Student: The target is an unclassified Brachyspira protein, possibly just one domain of it.

Target sequence: MNEDRDLLISIAQKVGLNKDGNRNGNGLITEVEEMEEYINVSKTHQKEIDMRLDIMDKDIKEIKEDIKYIKNELKDNINMRSFINTKNILSGIAQVITNLTVIGGALYFILKTFFEKG

Starting minibinder: EEDIIDAAIEAQEAMEEVYKELEEYLKPFEEALKESGIDSGKAKKIIKVIKKILKKLEKALKINEEIFKELLS

Computed backbone of the complex, before any changes:
């Protein structure tokens, strides 16, 4: 009976094959291929974002080290004549270090969330 | 997701605040160093380091903005 043949042809067309078993450019095979390409493009974007986040993280850590360098040079080399200005500057440095810690936490959260497989 | 966008906004605001504070410190640092009696070569190095920090913050702000645009697209 031709009912089984008609069913097979219908299934082949949904998969993306014609009666001869060749690709017809549509169907599930084409959808899977489009999804694979989307996944590959998405992986490339994720890798690029990871590289940019790593650059930011390294630069923020270097900024923290440079700020600590300035703090130590001020403490070791400032004489009493400049004491009033030094106290205001050291207070400002403490605020900058606090804000850098917030930045580091935000970057860590972004990196952790981006690497988590949900 | 919204959590990542919120973190990017928080990082942007904190980096802009640090940039503004360091710009405000540049002139007082220069004046304090002149009054401190520190070697002029060390004073120039400290100012150069602050200017380097400002350039790195500008770079980080640009990168964060680019990431933010990618997350919204």
């Amino acid at each position: 009976m031709n009912e089984d043949r008609d069913l097979l042809i219908s299934i082949a067309q949904k998969v993306g094959l014609n009666k001869d078993g060749n690709r017809n450019g549509n169907g599930l095979i084409t959808e899977v291929e489009e999804m694979e390409e989307y996944i590959n493009v998405s992986k490339t974007h994720q890798k690029e974002i990871d590289m940019r986040l790593d650059i930011m993280d390294k630069d923020i850590k270097e900024i923290k080290e440079d700020i600590k360098y300035i703090k130590n040079e001020l403490k070791d080399n400032i004489n009493m004549r400049s004491f009033i200005n030094t106290k205001n500057i050291l207070s400002g440095i403490a605020q900058v270090i606090t804000n850098l810690t917030v930045i580091g936490g935000a970057l860590y959260f972004i990196l952790k969330t981006f690497f988590e497989k949900g | 997701e919204e959590d990542i966008i919120d973190a990017a906004i928080e990082a942007q605001e904190a980096m802009e605040e640090v940039y503004k504070e360091l710009e405000e410190y540049l002139k007082p640092f220069e004046e304090a160093l002149k009054e401190s009696g520190i070697d002029s070569g060390k004073a120039k190095k400290i100012i150069k380091v602050i200017k380097k920090i400002l350039k790195k913050l500008e770079k980080a702000l640009k990168i964060n903005e680019e990431i933010f645009k990618e997350l919204l697209s």

Tutor: All structures and binding changes here are computed predictions, not experimental observations.

Student: The first trial mutates the binder with E21→P + I46→L. E21 rests against target Q95, and I46 against target I70. What happens to binding?

Tutor: Predicted binding stays put, so the starting design remains the parent sequence. P21 has no stable contact, while L46 reaches target Y69 and E73 as well as I70. A loss on the first helix may offset a gain on the second.

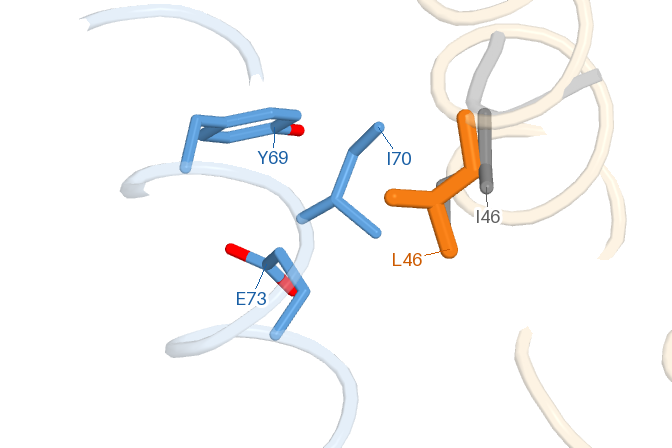
I46→L beside target Y69, I70 and E73, with the old side chain gray, the new one orange and target residues blue. The close-ups each come from a single predicted structure, whose polar contacts are dashed; the discussion ignores those that don't recur across predictions.

Student: Consider A11→F + S36→I. A11 grazes target I103 and A106, and S36 grazes target N79 and S82. Does this raise, lower or preserve binding?

Tutor: It lowers predicted binding, and no reliable docked arrangement emerges. Either enlarged side chain could crowd the first helix against the target, but their effects can't be separated.

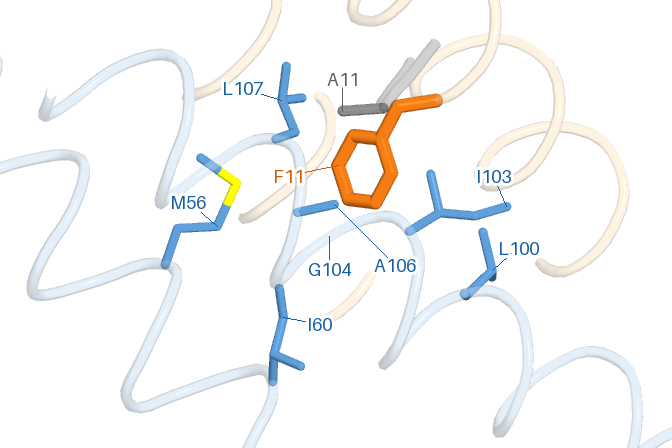
A11→F among target residues including I103, A106 and L107.

Student: Binder V49 lies against target D66 and I70. What happens if we go with V49→T?

Tutor: Predicted binding is roughly unchanged, and the parent sequence stays. T49 keeps both contacts, probably because threonine has valine's branched shape. A salt bridge appears between binder E70 and target R52, without evident benefit.

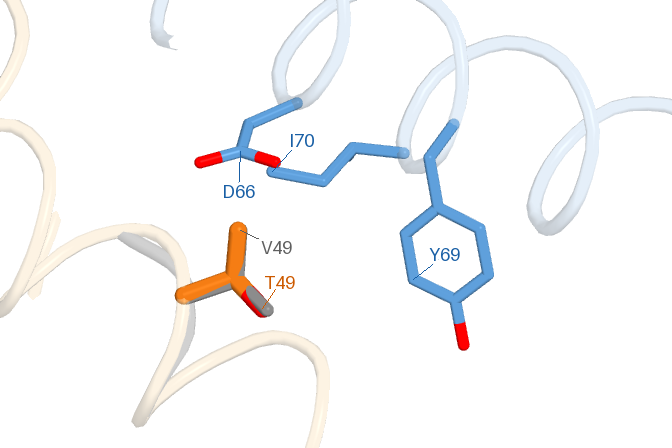
V49→T beside target D66, Y69 and I70.

Student: On the second helix, L57 meets target I63, while the binder's own I63 meets target R52, I55 and M56. Would L57→G + I63→V hurt its grip?

Tutor: Yes, binding is expected to weaken, and the binder's placement becomes uncertain. Both mutations remove hydrophobic bulk, and glycine may also loosen the helix.

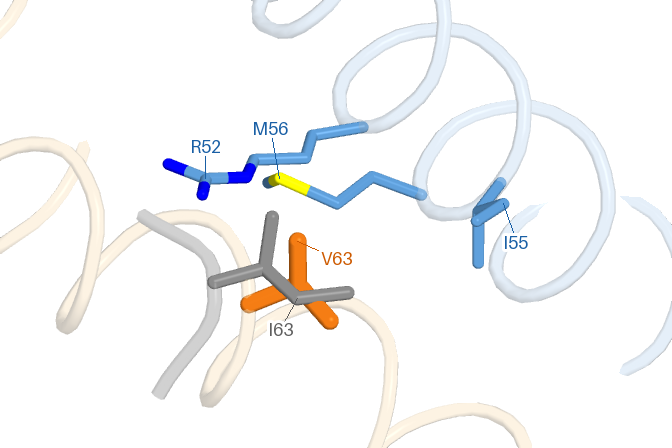
Binder I63→V, overlaid on the parent's pose, with target R52, I55 and M56.

Student: Binder E17 skims target N99, and I53 nestles against target I63, D66 and I67. Claim: E17→P + I53→Y binds about as well as the parent sequence. True or false?

Tutor: False; it is predicted to bind worse, with no dependable geometry. Tyrosine may be too large for that niche. Proline could also distort the helix, although one is tolerated at position 21.

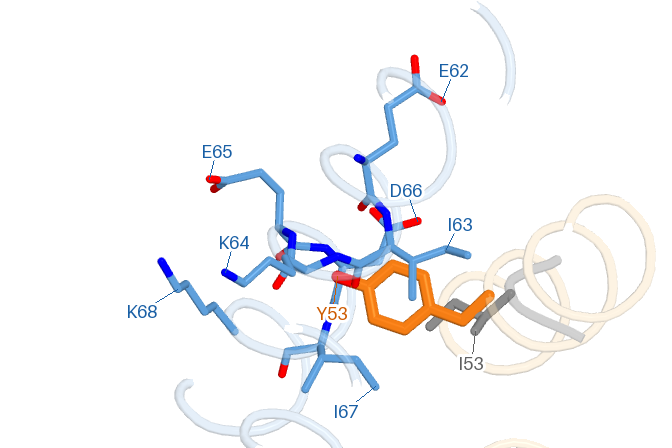
I53→Y, overlaid on the parent's pose, near target I63, D66 and I67.

Student: Binder L33 brushes target L74, while K56 pairs with target E62 and leans on target I63. If I introduce L33→M + K56→R, does binding go down?

Tutor: No, it holds steady in the prediction, and neither mutation is kept. M33 stays marginal. R56 retains both partners and adds a salt bridge to target D59, while binder I4 and L71 reach target F114. Lysine may already supply the charge this acidic patch needs.

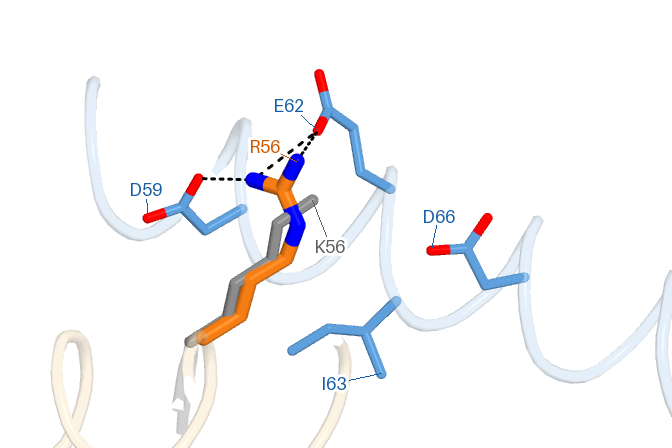
K56→R with target D59, E62, I63 and D66.

Student: Next is E35→A + I46→V. E35 lightly touches target S82 and N85, and I46 sits on target I70. How does binding respond?

Tutor: Computed binding decreases, and the new contacts can't be trusted. Valine may fall short of target I70, which isoleucine and leucine both reach, though E35→A could contribute.

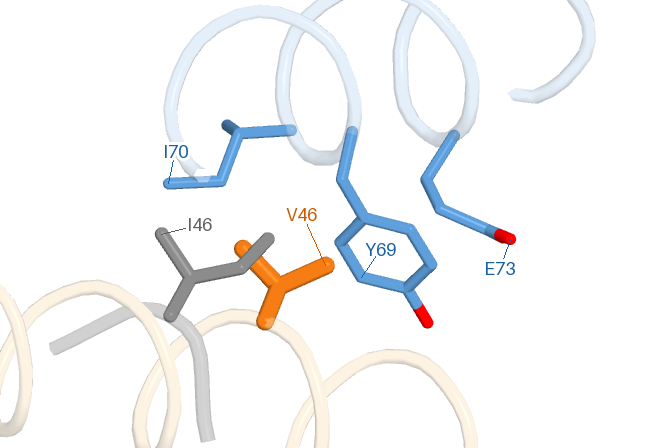
I46→V beside target Y69, I70 and E73.

Student: Consider E35→Q + L57→F, with E35 just reaching target S82 and N85, and L57 against target I63. Is binding raised, lowered or preserved?

Tutor: Raised, by prediction, and this becomes the parent sequence. Q35 only grazes target S82, whereas F57 spans target I63, I97 and L100. The binder shifts, its N-terminal end trading target F109 and T113 for L111 and F114. An aromatic ring bridging two target helices is a plausible cause, but neither mutation is tested alone.

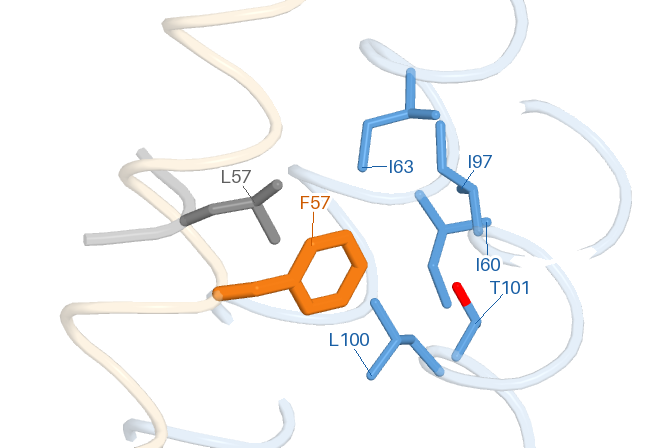
L57→F among target I60, I63, I97, L100 and T101.

Student: Binder M15, on the first helix, covers target I103 and G104. What happens with M15→F?

Tutor: Predicted binding improves greatly, and the mutation is carried forward. F15 keeps both contacts and adds target L100. Glycine has no side chain, so target G104 probably leaves a hollow that a rigid ring fills better than flexible methionine.

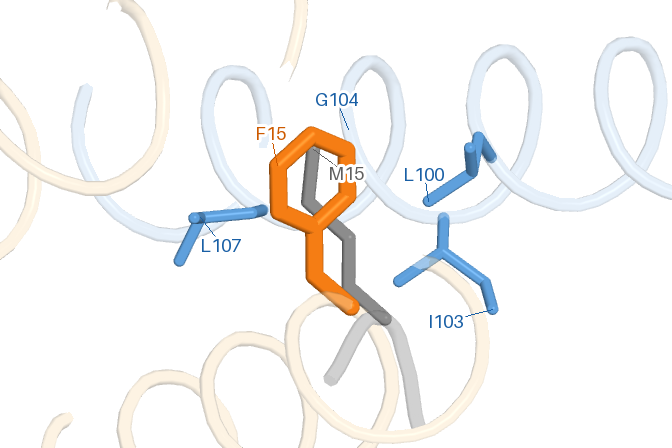
M15→F with target L100, I103, G104 and L107.

Student: Binder S36 now rests on I78 in a target loop. Would S36→R hurt the grip?

Tutor: Yes, modelled binding weakens sharply, leaving no convincing complex. This spot may lack room for a long, charged side chain, and tight space would also fit the earlier loss involving isoleucine.

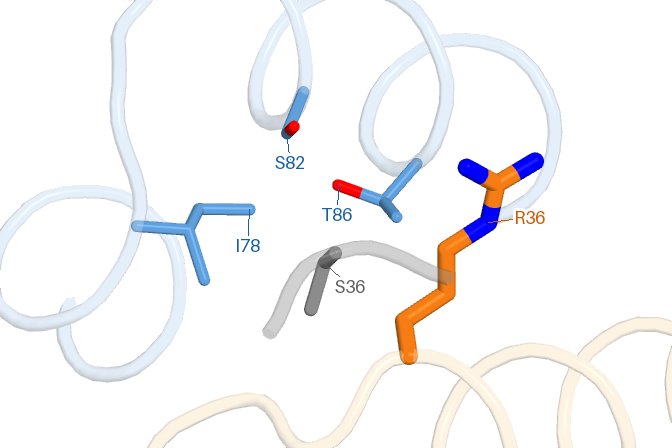
S36→R, overlaid on the parent's pose, with target I78, S82 and T86.

Student: Binder F29 sits among target I89, L90 and I93. Claim: F29→N leaves binding about equal. True or false?

Tutor: False; predicted binding is far worse, and the binder can't be placed reliably. Small, polar asparagine is probably a poor substitute for a ring in this hydrophobic cluster.

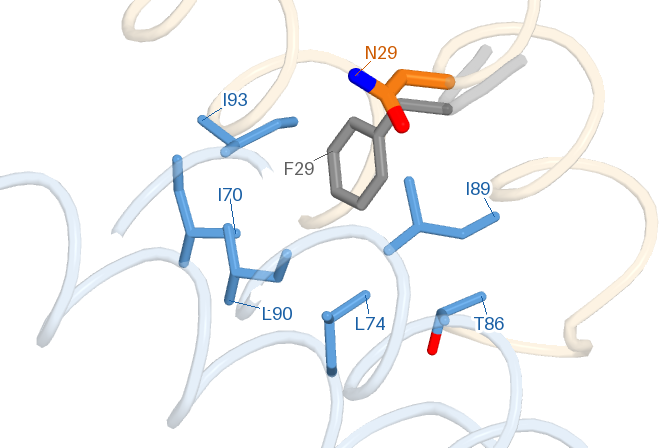
F29→N, overlaid on the parent's pose, near target L74, I89, L90 and I93.

Student: Binder K42 lies against target N77 and hydrogen-bonds to it, while E66 has no lasting target contact. With K42→L + E66→K, does binding go down?

Tutor: No, it is predicted to go up, and both join the parent sequence. L42 gives up the hydrogen bond but presses against target E73 and N77. Binder F29 picks up target L74, and I46 loses target E73. Leucine may fit the helix surface better, though K66 could help through overall charge.

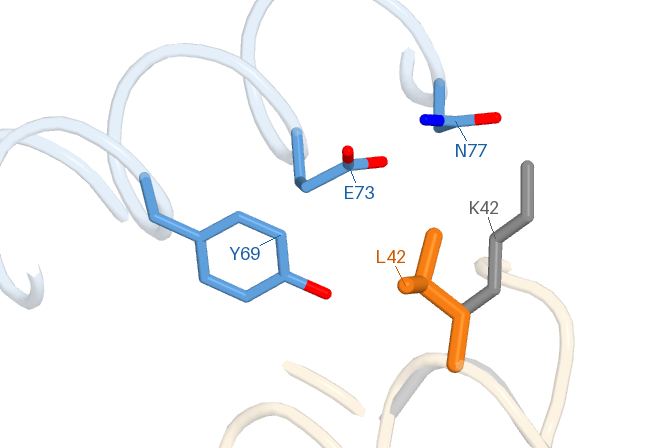
K42→L beside target Y69, E73 and N77.

Student: Now I4→A + I63→H. Binder I4 touches target F114, and binder I63 touches target R52. What happens to binding?

Tutor: It is expected to stay put, so the parent sequence stands. A4 only skims target I110 and F114, H63 still meets target R52, and binder A8 gains target L111. These outlying positions seem forgiving.

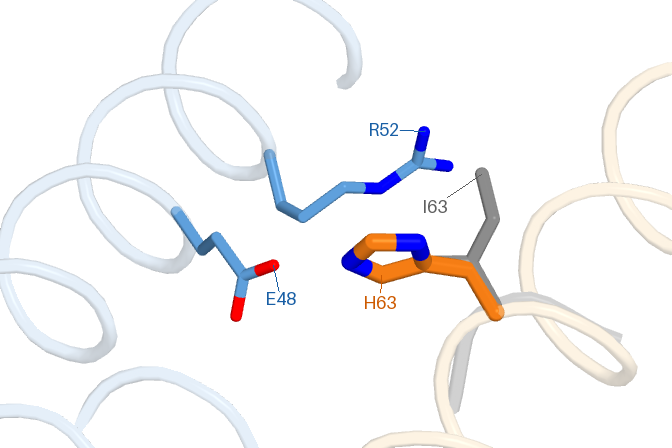
Binder I63→H with target E48 and R52.

Student: Consider V18→A + K59→R. V18 contacts target L100 and I103, and K59 now has no steady partner. Does this raise, lower or preserve binding?

Tutor: It preserves predicted binding, and neither is adopted. A18 keeps only target L100, and R59 remains unengaged. Neighboring binder F15 may cover target I103 well enough alone.

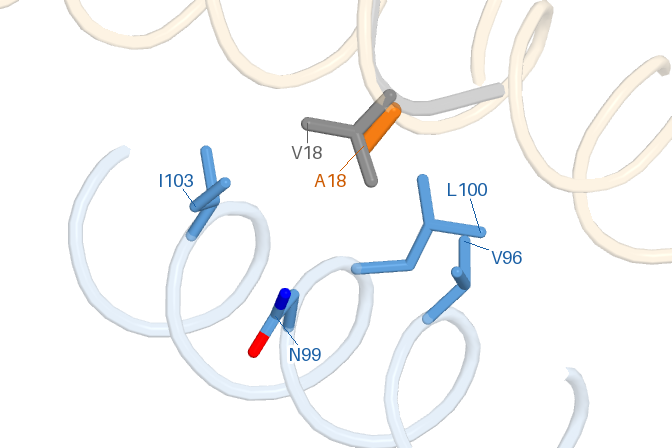
V18→A among target V96, N99, L100 and I103.

Student: Binder Y19 only brushes target L100, while L42 meets target E73 and N77. What if we go with Y19→V + L42→Q?

Tutor: Computed binding gets much weaker, with no trustworthy arrangement. Glutamine may lose leucine's packing, but polar lysine is workable at 42, so suspicion also falls on removing the tyrosine.

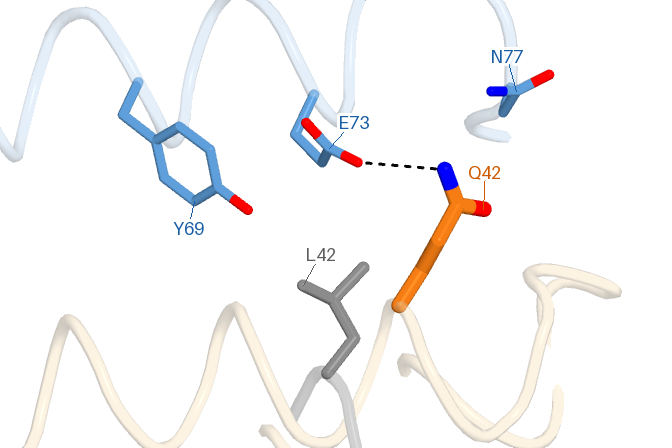
L42→Q beside target Y69, E73 and N77.

Student: So if I introduce Y19→K alone, at that glancing contact with target L100, does binding go down?

Tutor: Yes, predicted binding drops steeply, and the docking is again uncertain. So slight a contact doesn't explain that. The ring may brace the binder's own helices, a job neither lysine nor valine would do well.

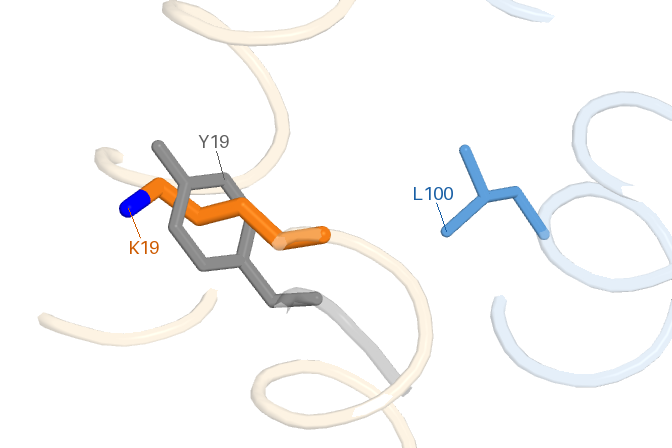
Y19→K near target L100.

Student: Which design comes out best overall?

Tutor: The one carrying M15→F + E35→Q + K42→L + L57→F + E66→K. It is predicted to bind far better than the start, with a confidently modelled interface.

Final sequence: EEDIIDAAIEAQEAFEEVYKELEEYLKPFEEALKQSGIDSGLAKKIIKVIKKILKKFEKALKINEKIFKELLS

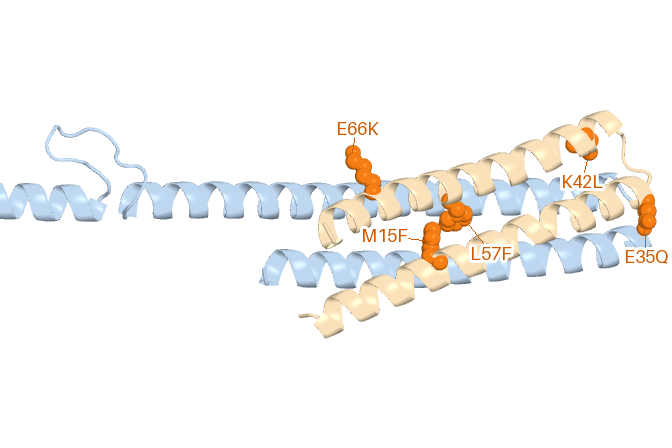
The final complex, with the target pale blue, the binder pale orange and side chains differing from the start as orange spheres.

Student: What does this target want from a binder?

Tutor: The predictions favor aromatic rings along its hydrophobic surface: binder F15 over target L100, I103 and G104, F29 against target L74, I89, L90 and I93, and F57 between target I63, I97 and L100. Single mutations support F15 and F29, while the evidence for F57, like that for L42 beside target E73 and N77, comes from a pair.

They also favor keeping the binder's Y19, a small residue at 36, and probably isoleucine or leucine at 46 and isoleucine at 53. Positive charges at binder 52 and 56 complement target D59, E62 and D66, though an extra salt bridge brings no clear gain. Binder positions 4, 18, 49, 59 and 63 tolerate some change. The things to avoid are a small polar residue at 29, bulk at 36, losing the ring at 19 and, less certainly, glycine at 57 or tyrosine at 53.